Client: The target is a bacterial protein containing a methylated-DNA-[protein]-cysteine S-methyltransferase DNA-binding domain, with this sequence: MPTVSPSIRQKIYALVSRIPEGTVATYGQIAERVGMGPRQVGRALAEMPKGVACPWHRVINARGEVSLRSGSKVAHLKQQRLLEREGVVFRNGRVDLEVYRWHPDV

The starting antibody Fv, numbered sequentially along each chain, is: VH: EVQLVESGGDLVKPGGSLKLSCAASGFTFSDYFMSWVRQTPDKRLEWVATIGRSSGVTYYPDSVKGRFTISRDNAKNTLYLQMSSLKSEDSAMYYCARISNRRGGVLAYWGQGTLVTVSA VL: DIVMTQSPSSLTVTAGEKVTMSCTSSQSLLSEGLQINFLTWYQQKPGQPPKVLIYWASIRYSGVPDRFTGSGSGTDFTLTISSVQAEDLAVYYCQNSYKRTLTFGGGTKLELK

Consultant: Every structure and effect I describe comes from computational prediction, not measurement.

Client: Does light-chain Ser31Phe leave binding unchanged?

Consultant: No, predicted binding falls sharply. Ser31, in CDR-L1, rests against target Asp96 and hydrogen-bonds to it. Phenylalanine has no hydroxyl and probably crowds the site, though the variant cannot be placed reliably on the target. The starting design remains our template, the best so far.

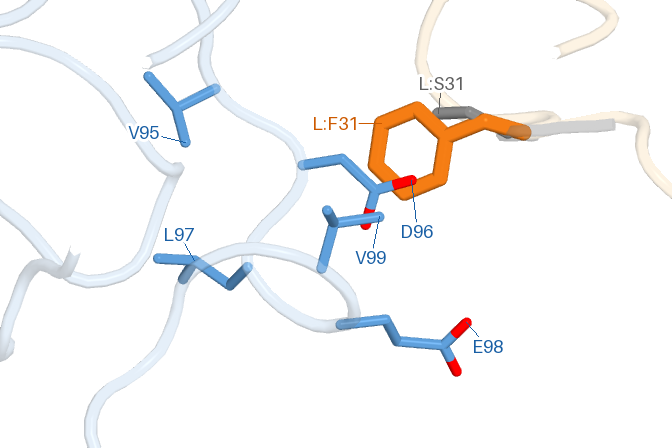
Light-chain Ser31Phe overlaid on the earlier pose near target Asp96 and Glu98, with the old side chain gray, the new one orange and target residues blue. These views use one predicted model apiece and draw its polar contacts as dashes; only those that persist from model to model count as bonds in the text.

Client: Should heavy-chain Arg53Asp/light-chain Gln35Trp be avoided?

Consultant: Yes, predicted binding drops steeply. Arg53, in CDR-H2, forms salt bridges with target Glu21 and Glu86, while Gln35 makes a backbone hydrogen bond with target Arg91. Aspartate could repel those glutamates and tryptophan could crowd CDR-L1, but no dependable pose emerges, and the edits cannot be separated.

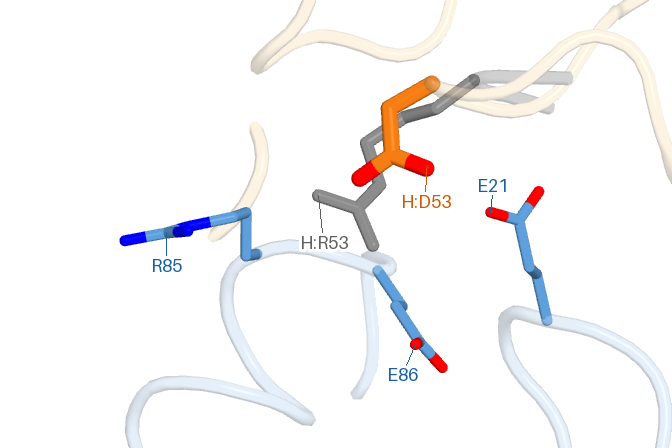
Heavy-chain Arg53Asp with target Glu21, Arg85 and Glu86.

Client: Is the light-chain Leu34Lys variant going to bind the target worse?

Consultant: Yes, far worse in the prediction, with no trustworthy placement. Leu34 lies against target Arg91, Val95 and Asp96. Lysine gives up a branched hydrophobic surface and may put positive charge too near that arginine.

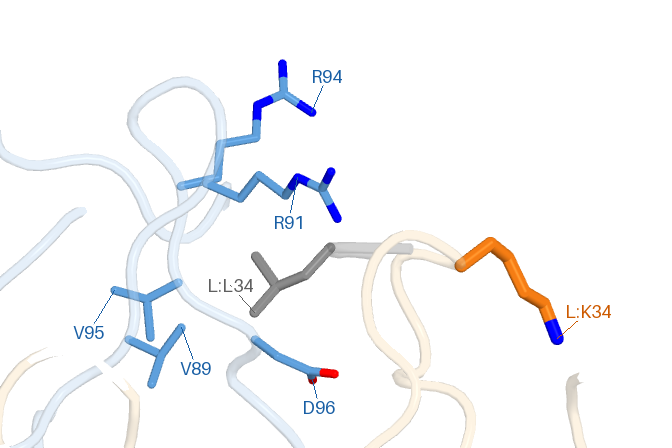
Light-chain Leu34Lys overlaid on the earlier pose near target Arg91, Val95 and Asp96.

Client: Choose one label for light-chain Leu34Phe: beneficial, detrimental, or neutral.

Consultant: Strongly detrimental, as modelled, and the pose is again uncertain. Since a hydrophobic ring fares badly too, I infer that leucine's size and shape matter against target Arg91, Val95 and Asp96. We keep Leu34.

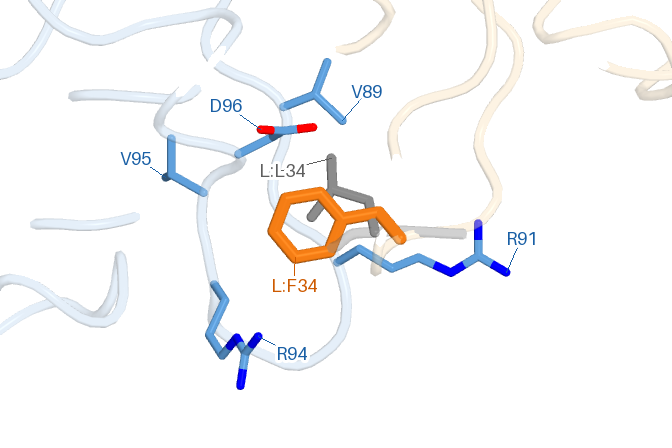
Light-chain Leu34Phe with target Arg91, Val95 and Asp96.

Client: Does light-chain Gln35Gly/Phe38Tyr leave binding unchanged?

Consultant: No, predicted binding goes up, and this becomes the template. Gly35 keeps the backbone hydrogen bond with target Arg91, so that bond needs no glutamine side chain. Phe38 touched target Val89; Tyr38 instead meets target Asp96 and Val99, hydrogen-bonding to the aspartate. Light-chain Glu32 and Leu34 gain backbone hydrogen bonds with target Glu98 and Arg91, respectively, while heavy-chain Asn101 loses its bond to target Arg85. The new hydroxyl plausibly helps, but either edit could be responsible.

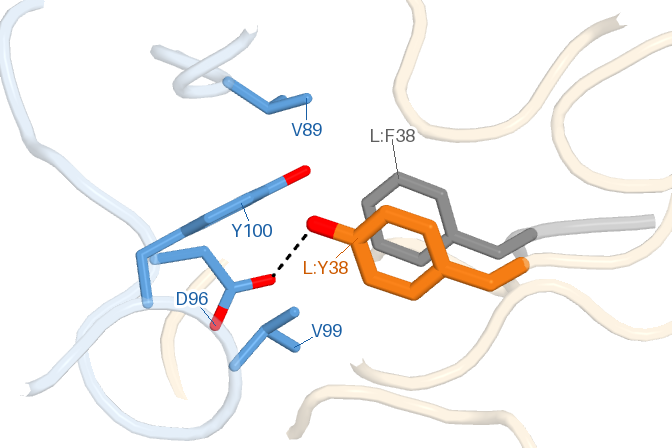
Light-chain Phe38Tyr with target Val89, Asp96 and Val99.

Client: Should light-chain Ile36Glu be avoided?

Consultant: Yes, computed binding drops a long way. Ile36 lies against target Arg91, and glutamate keeps that contact while adding a salt bridge. However, heavy-chain Phe33 and Arg53 lose their packing against target Glu21, and Arg53 its backbone hydrogen bond there. The new charge pair may come at the price of shifting the whole interface.

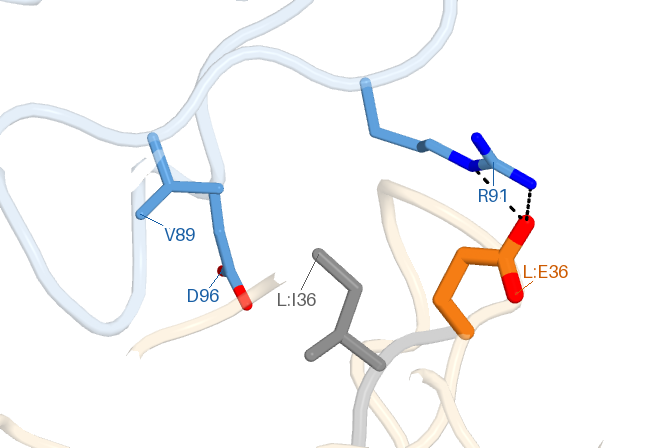
Light-chain Ile36Glu with target Val89, Arg91 and Asp96.

Client: Will heavy-chain Phe33Tyr/light-chain Trp56Val bind worse?

Consultant: Yes, it is predicted to bind much worse, with no convincing pose. Phe33, in CDR-H1, sits against target Glu21 and Glu86, and Trp56, in CDR-L2, covers target Val89. The added hydroxyl might not fit, or valine might leave a gap; this round cannot say which.

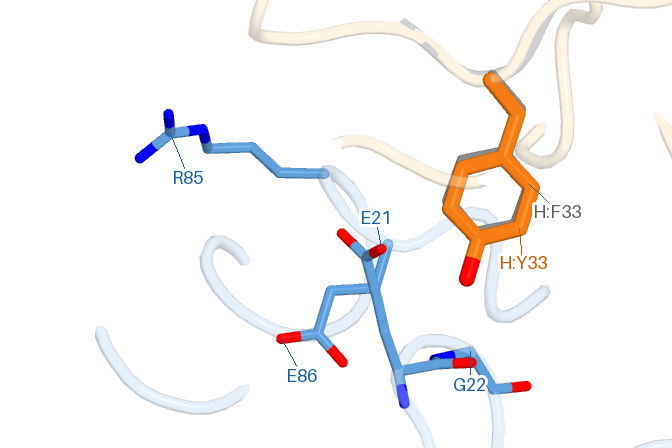
Heavy-chain Phe33Tyr overlaid on the earlier pose near target Glu21 and Glu86.

Client: Is heavy-chain Ser54Gly/Tyr59Ile beneficial, detrimental, or neutral?

Consultant: Neutral in the prediction, so the template stays. Both serine and glycine only graze target Glu21. Tyr59 brushes target Glu21 and Thr23, while isoleucine makes no consistent contact. There seems to be little to lose at either CDR-H2 position in this template.

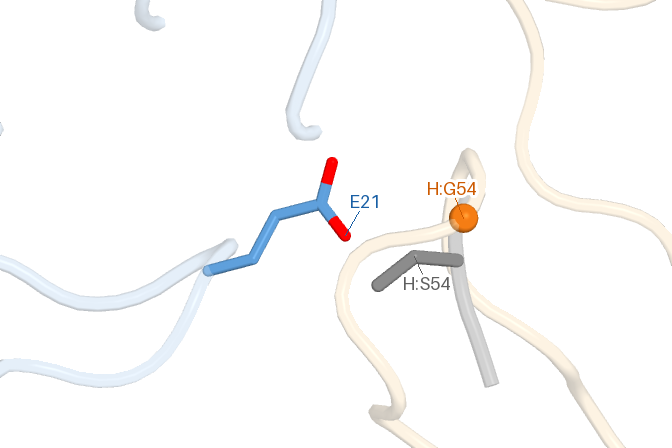
Heavy-chain Ser54Gly with target Glu21.

Client: Does heavy-chain Tyr59Ile alone leave binding unchanged?

Consultant: Yes, predicted binding is essentially unchanged. The faint contacts with target Glu21 and Thr23 disappear, suggesting that the ring contributes little. The edit is not carried forward.

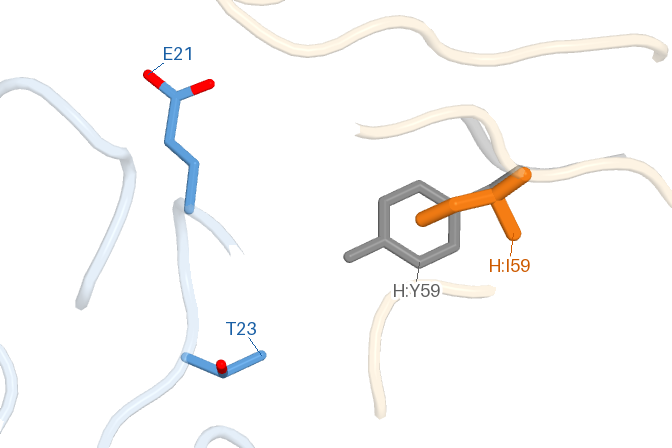
Heavy-chain Tyr59Ile with target Glu21 and Thr23.

Client: Should heavy-chain Arg53Ile/Asn101Gln be avoided?

Consultant: No, it boosts predicted binding and becomes the template. Arg53 paired with target Glu21 and Glu86, but also lay near target Arg58 and Arg85. Isoleucine sheds both the salt bridges and the like-charge proximity, keeps the backbone hydrogen bond with Glu21, and fits against Glu21, Arg85 and Glu86. An uncharged side chain may suit this mixed-charge patch.

In CDR-H3, Asn101 hardly reached the target, whereas the longer Gln101 hydrogen-bonds to the backbone of target Arg85 and touches Gly87. Heavy-chain Ser30 and Ser54 also gain hydrogen bonds with target Arg85 and Glu21, respectively. Neither edit can take sole credit.

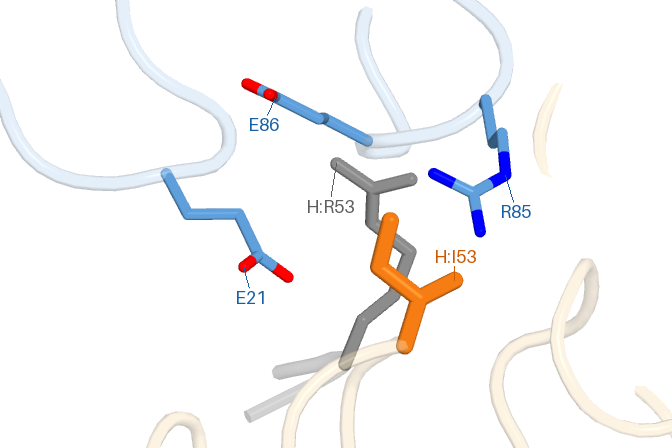
Heavy-chain Arg53Ile with target Glu21, Arg85 and Glu86.

Client: Is heavy-chain Phe33Leu going to bind worse?

Consultant: No, it is expected to bind better, and we adopt it. Phenylalanine touched target Glu86 and Gly87; leucine keeps only Glu86. Heavy-chain Ser54 gains a backbone hydrogen bond with target Glu21, but Ile53 loses contact with target Glu86, and Gln101 loses its recent gains. The smaller side chain may let CDR-H2 settle better, though the contacts do not fully explain the improvement.

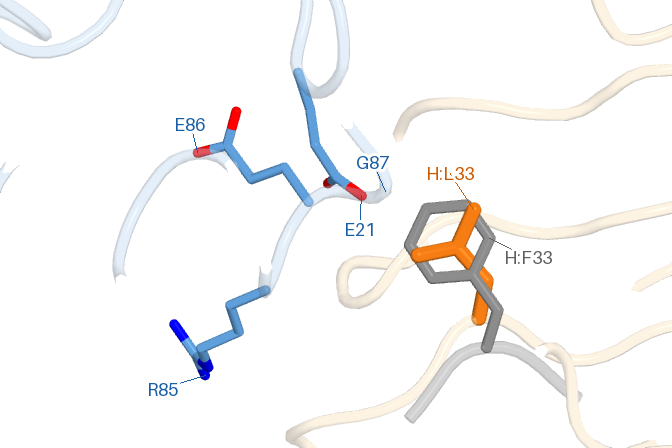
Heavy-chain Phe33Leu with target Glu21, Glu86 and Gly87.

Client: Which label fits heavy-chain Ile53Trp/light-chain Ile36Thr: beneficial, detrimental, or neutral?

Consultant: Detrimental, as computed. Trp53 hydrogen-bonds to target Glu21 and touches Arg85 and Glu86, but loses isoleucine's packing and backbone bond with Glu21. Thr36 trades packing against target Arg91 for a hydrogen bond. Heavy-chain Ser30 and Ser54 lose their bonds to the target, perhaps displaced by the large ring, although either edit could cause the decline.

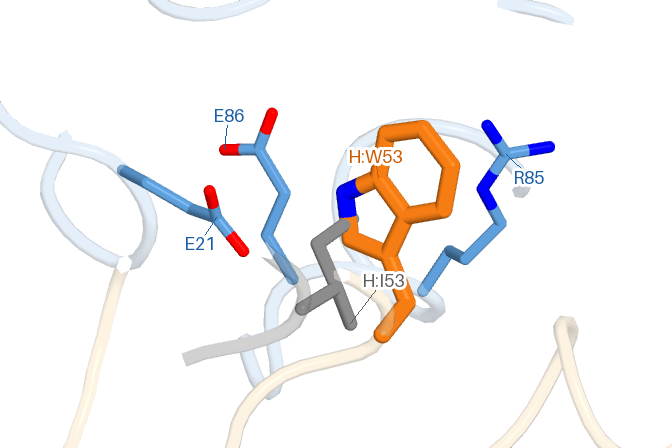
Heavy-chain Ile53Trp with target Glu21, Arg85 and Glu86.

Client: Does light-chain Ser31Tyr leave binding unchanged?

Consultant: No, modelled binding plunges, and the variant has no reliable pose. In this template, Ser31 hydrogen-bonds to target Asp96 and Glu98. Tyrosine has a hydroxyl, but holds it much farther out. Together with phenylalanine's result, this suggests there is no room for a ring.

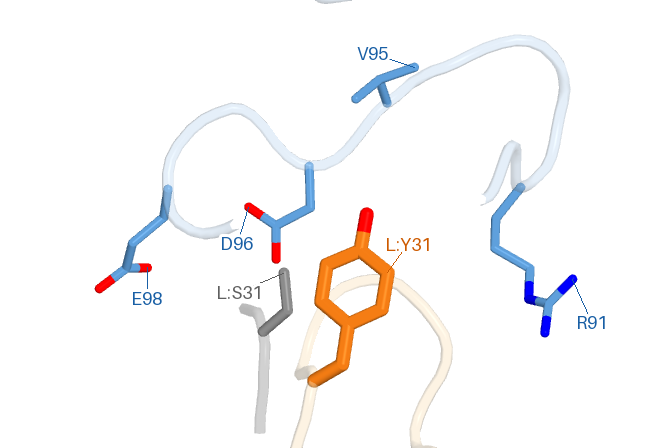
Light-chain Ser31Tyr with target Asp96 and Glu98.

Client: Should heavy-chain Arg102Lys be avoided?

Consultant: Not necessarily; it is predicted to be neutral. Lysine still lies against target Glu84 but lacks arginine's salt bridge, so that bridge appears dispensable. The template keeps Arg102.

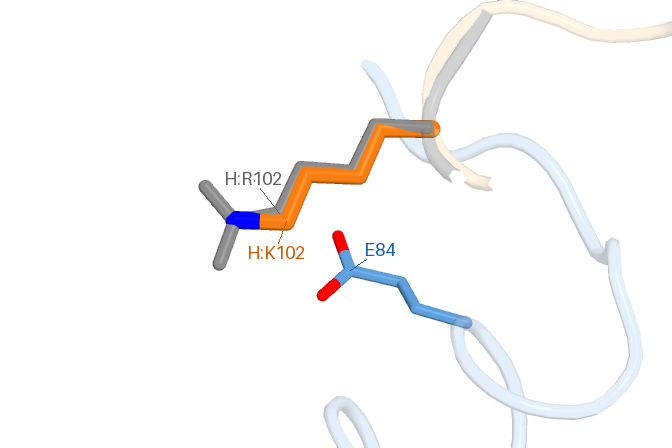
Heavy-chain Arg102Lys with target Glu84.

Client: Will heavy-chain Arg103Leu/light-chain Glu32Ser bind worse?

Consultant: No, about equally in the prediction. Arginine and leucine both just skim target Val89. Light-chain position 32 keeps its backbone hydrogen bond with target Glu98, which serine makes as readily as glutamate. Neither edit is kept.

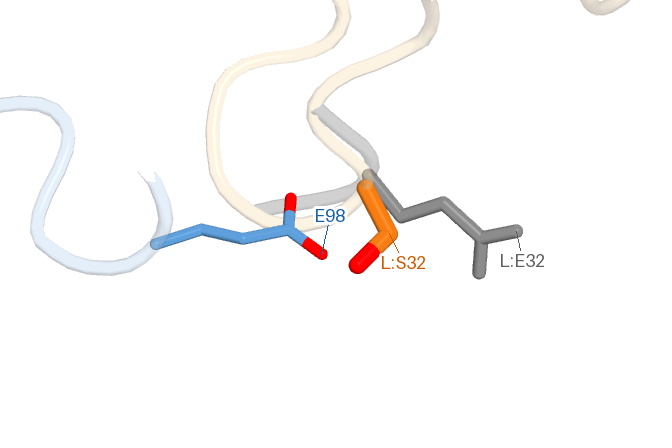
Light-chain Glu32Ser with target Glu98.

Client: Choose a label for heavy-chain Val57Thr/Arg103Leu: beneficial, detrimental, or neutral.

Consultant: Neutral, as modelled, so the template stands. Threonine, similar in shape to valine, preserves the packing against target Glu21 and adds a hydrogen bond. Leu103 again only skims target Val89. The new bond may merely repay the cost of removing water from the polar groups.

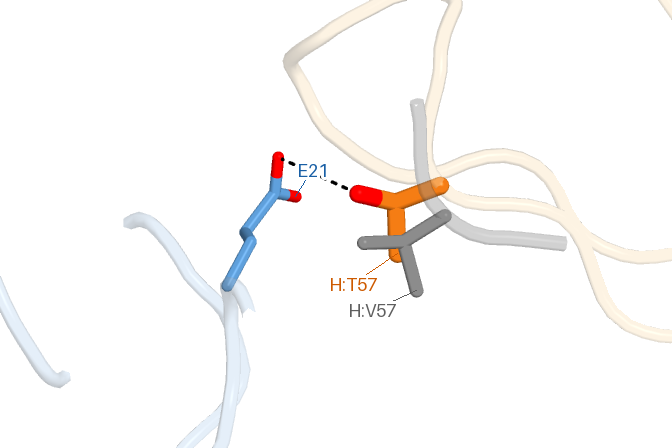
Heavy-chain Val57Thr with target Glu21.

Client: Does light-chain Glu32Ser alone leave binding unchanged?

Consultant: Yes, predicted binding stays about level, and we keep Glu32. The backbone bond with target Glu98 persists, and light-chain Tyr98 gains packing against that glutamate. The negative charge at position 32 seems unimportant.

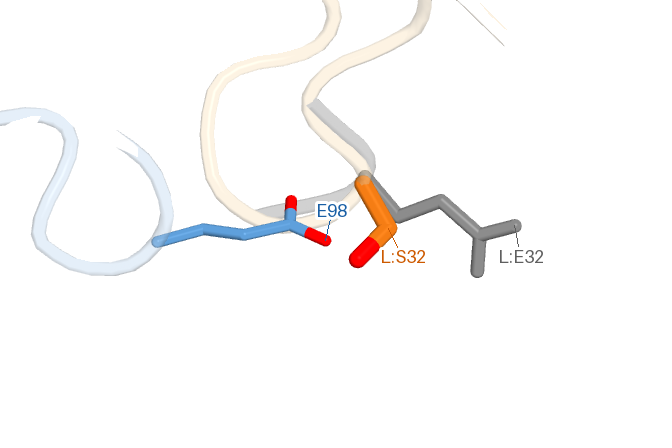
Light-chain Glu32Ser with target Glu98.

Client: Should heavy-chain Ser54Pro/light-chain Ser31Thr be avoided?

Consultant: Yes, predicted binding drops heavily. Proline has neither a hydroxyl nor a backbone NH, and it replaces Ser54's hydrogen bonds to target Glu21 with simple contact against Glu21 and Glu86. Heavy-chain Ile53 also loses its packing on Glu21. Thr31 still touches target Asp96 and Glu98 but hydrogen-bonds only to Asp96. Both edits remove bonds, so either could be at fault.

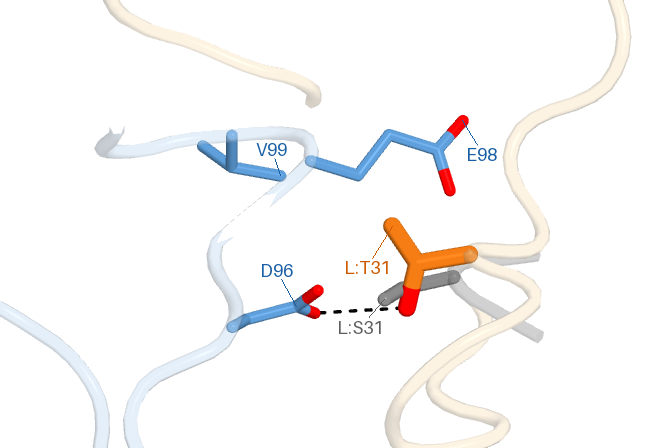
Light-chain Ser31Thr with target Asp96, Glu98 and Val99.

Client: Which design comes out best overall?

Consultant: The template carrying heavy-chain Phe33Leu/Arg53Ile/Asn101Gln and light-chain Gln35Gly/Phe38Tyr. It is predicted to bind far better than the start, with moderate confidence in the modelled interface. Its sequence is: VH: EVQLVESGGDLVKPGGSLKLSCAASGFTFSDYLMSWVRQTPDKRLEWVATIGISSGVTYYPDSVKGRFTISRDNAKNTLYLQMSSLKSEDSAMYYCARISQRRGGVLAYWGQGTLVTVSA VL: DIVMTQSPSSLTVTAGEKVTMSCTSSQSLLSEGLGINYLTWYQQKPGQPPKVLIYWASIRYSGVPDRFTGSGSGTDFTLTISSVQAEDLAVYYCQNSYKRTLTFGGGTKLELK

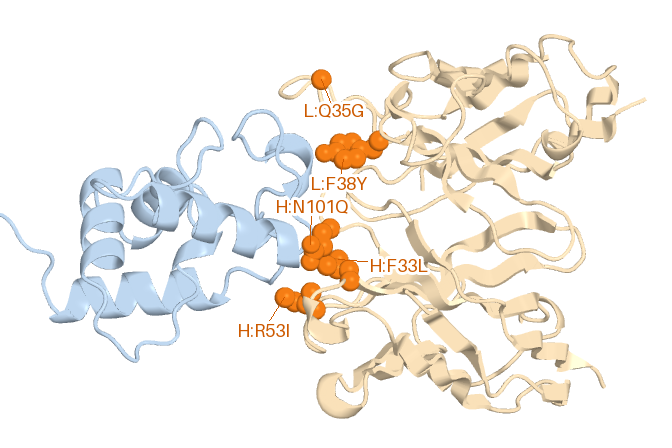
The whole final complex, with the target pale blue, the binder pale orange and side chains that differ from the start as orange spheres.

Client: What does this target want from a binder?

Consultant: The predictions favor a close fit at two patches. At target Glu21, Arg85 and Glu86, they favor medium-sized aliphatic side chains at heavy-chain 33 and 53, with Ser54 hydrogen-bonding to Glu21. Heavy-chain Ser30 and Asp31 engage target Arg85.

Along the target's stretch from Val89 to Val99, they favor a small hydroxyl at light-chain 31 for Asp96 and Glu98, Leu34 and Ile36 against Arg91, and the pairing of Gly35 with Tyr38, whose hydroxyl can reach Asp96. Light-chain Trp56 covers target Val89 and Arg91. Heavy-chain 57, 59, 102 and 103 and light-chain 32 appear tolerant of the substitutions tried.

The predictions argue against rings at light-chain 31 and 34, lysine at 34 and glutamate at 36. Aspartate or tryptophan at heavy-chain 53 and proline at 54 are also suspect, though seen only in paired edits. Despite the charged target surface, shape and well-placed hydrogen bonds appear to matter more than extra salt bridges.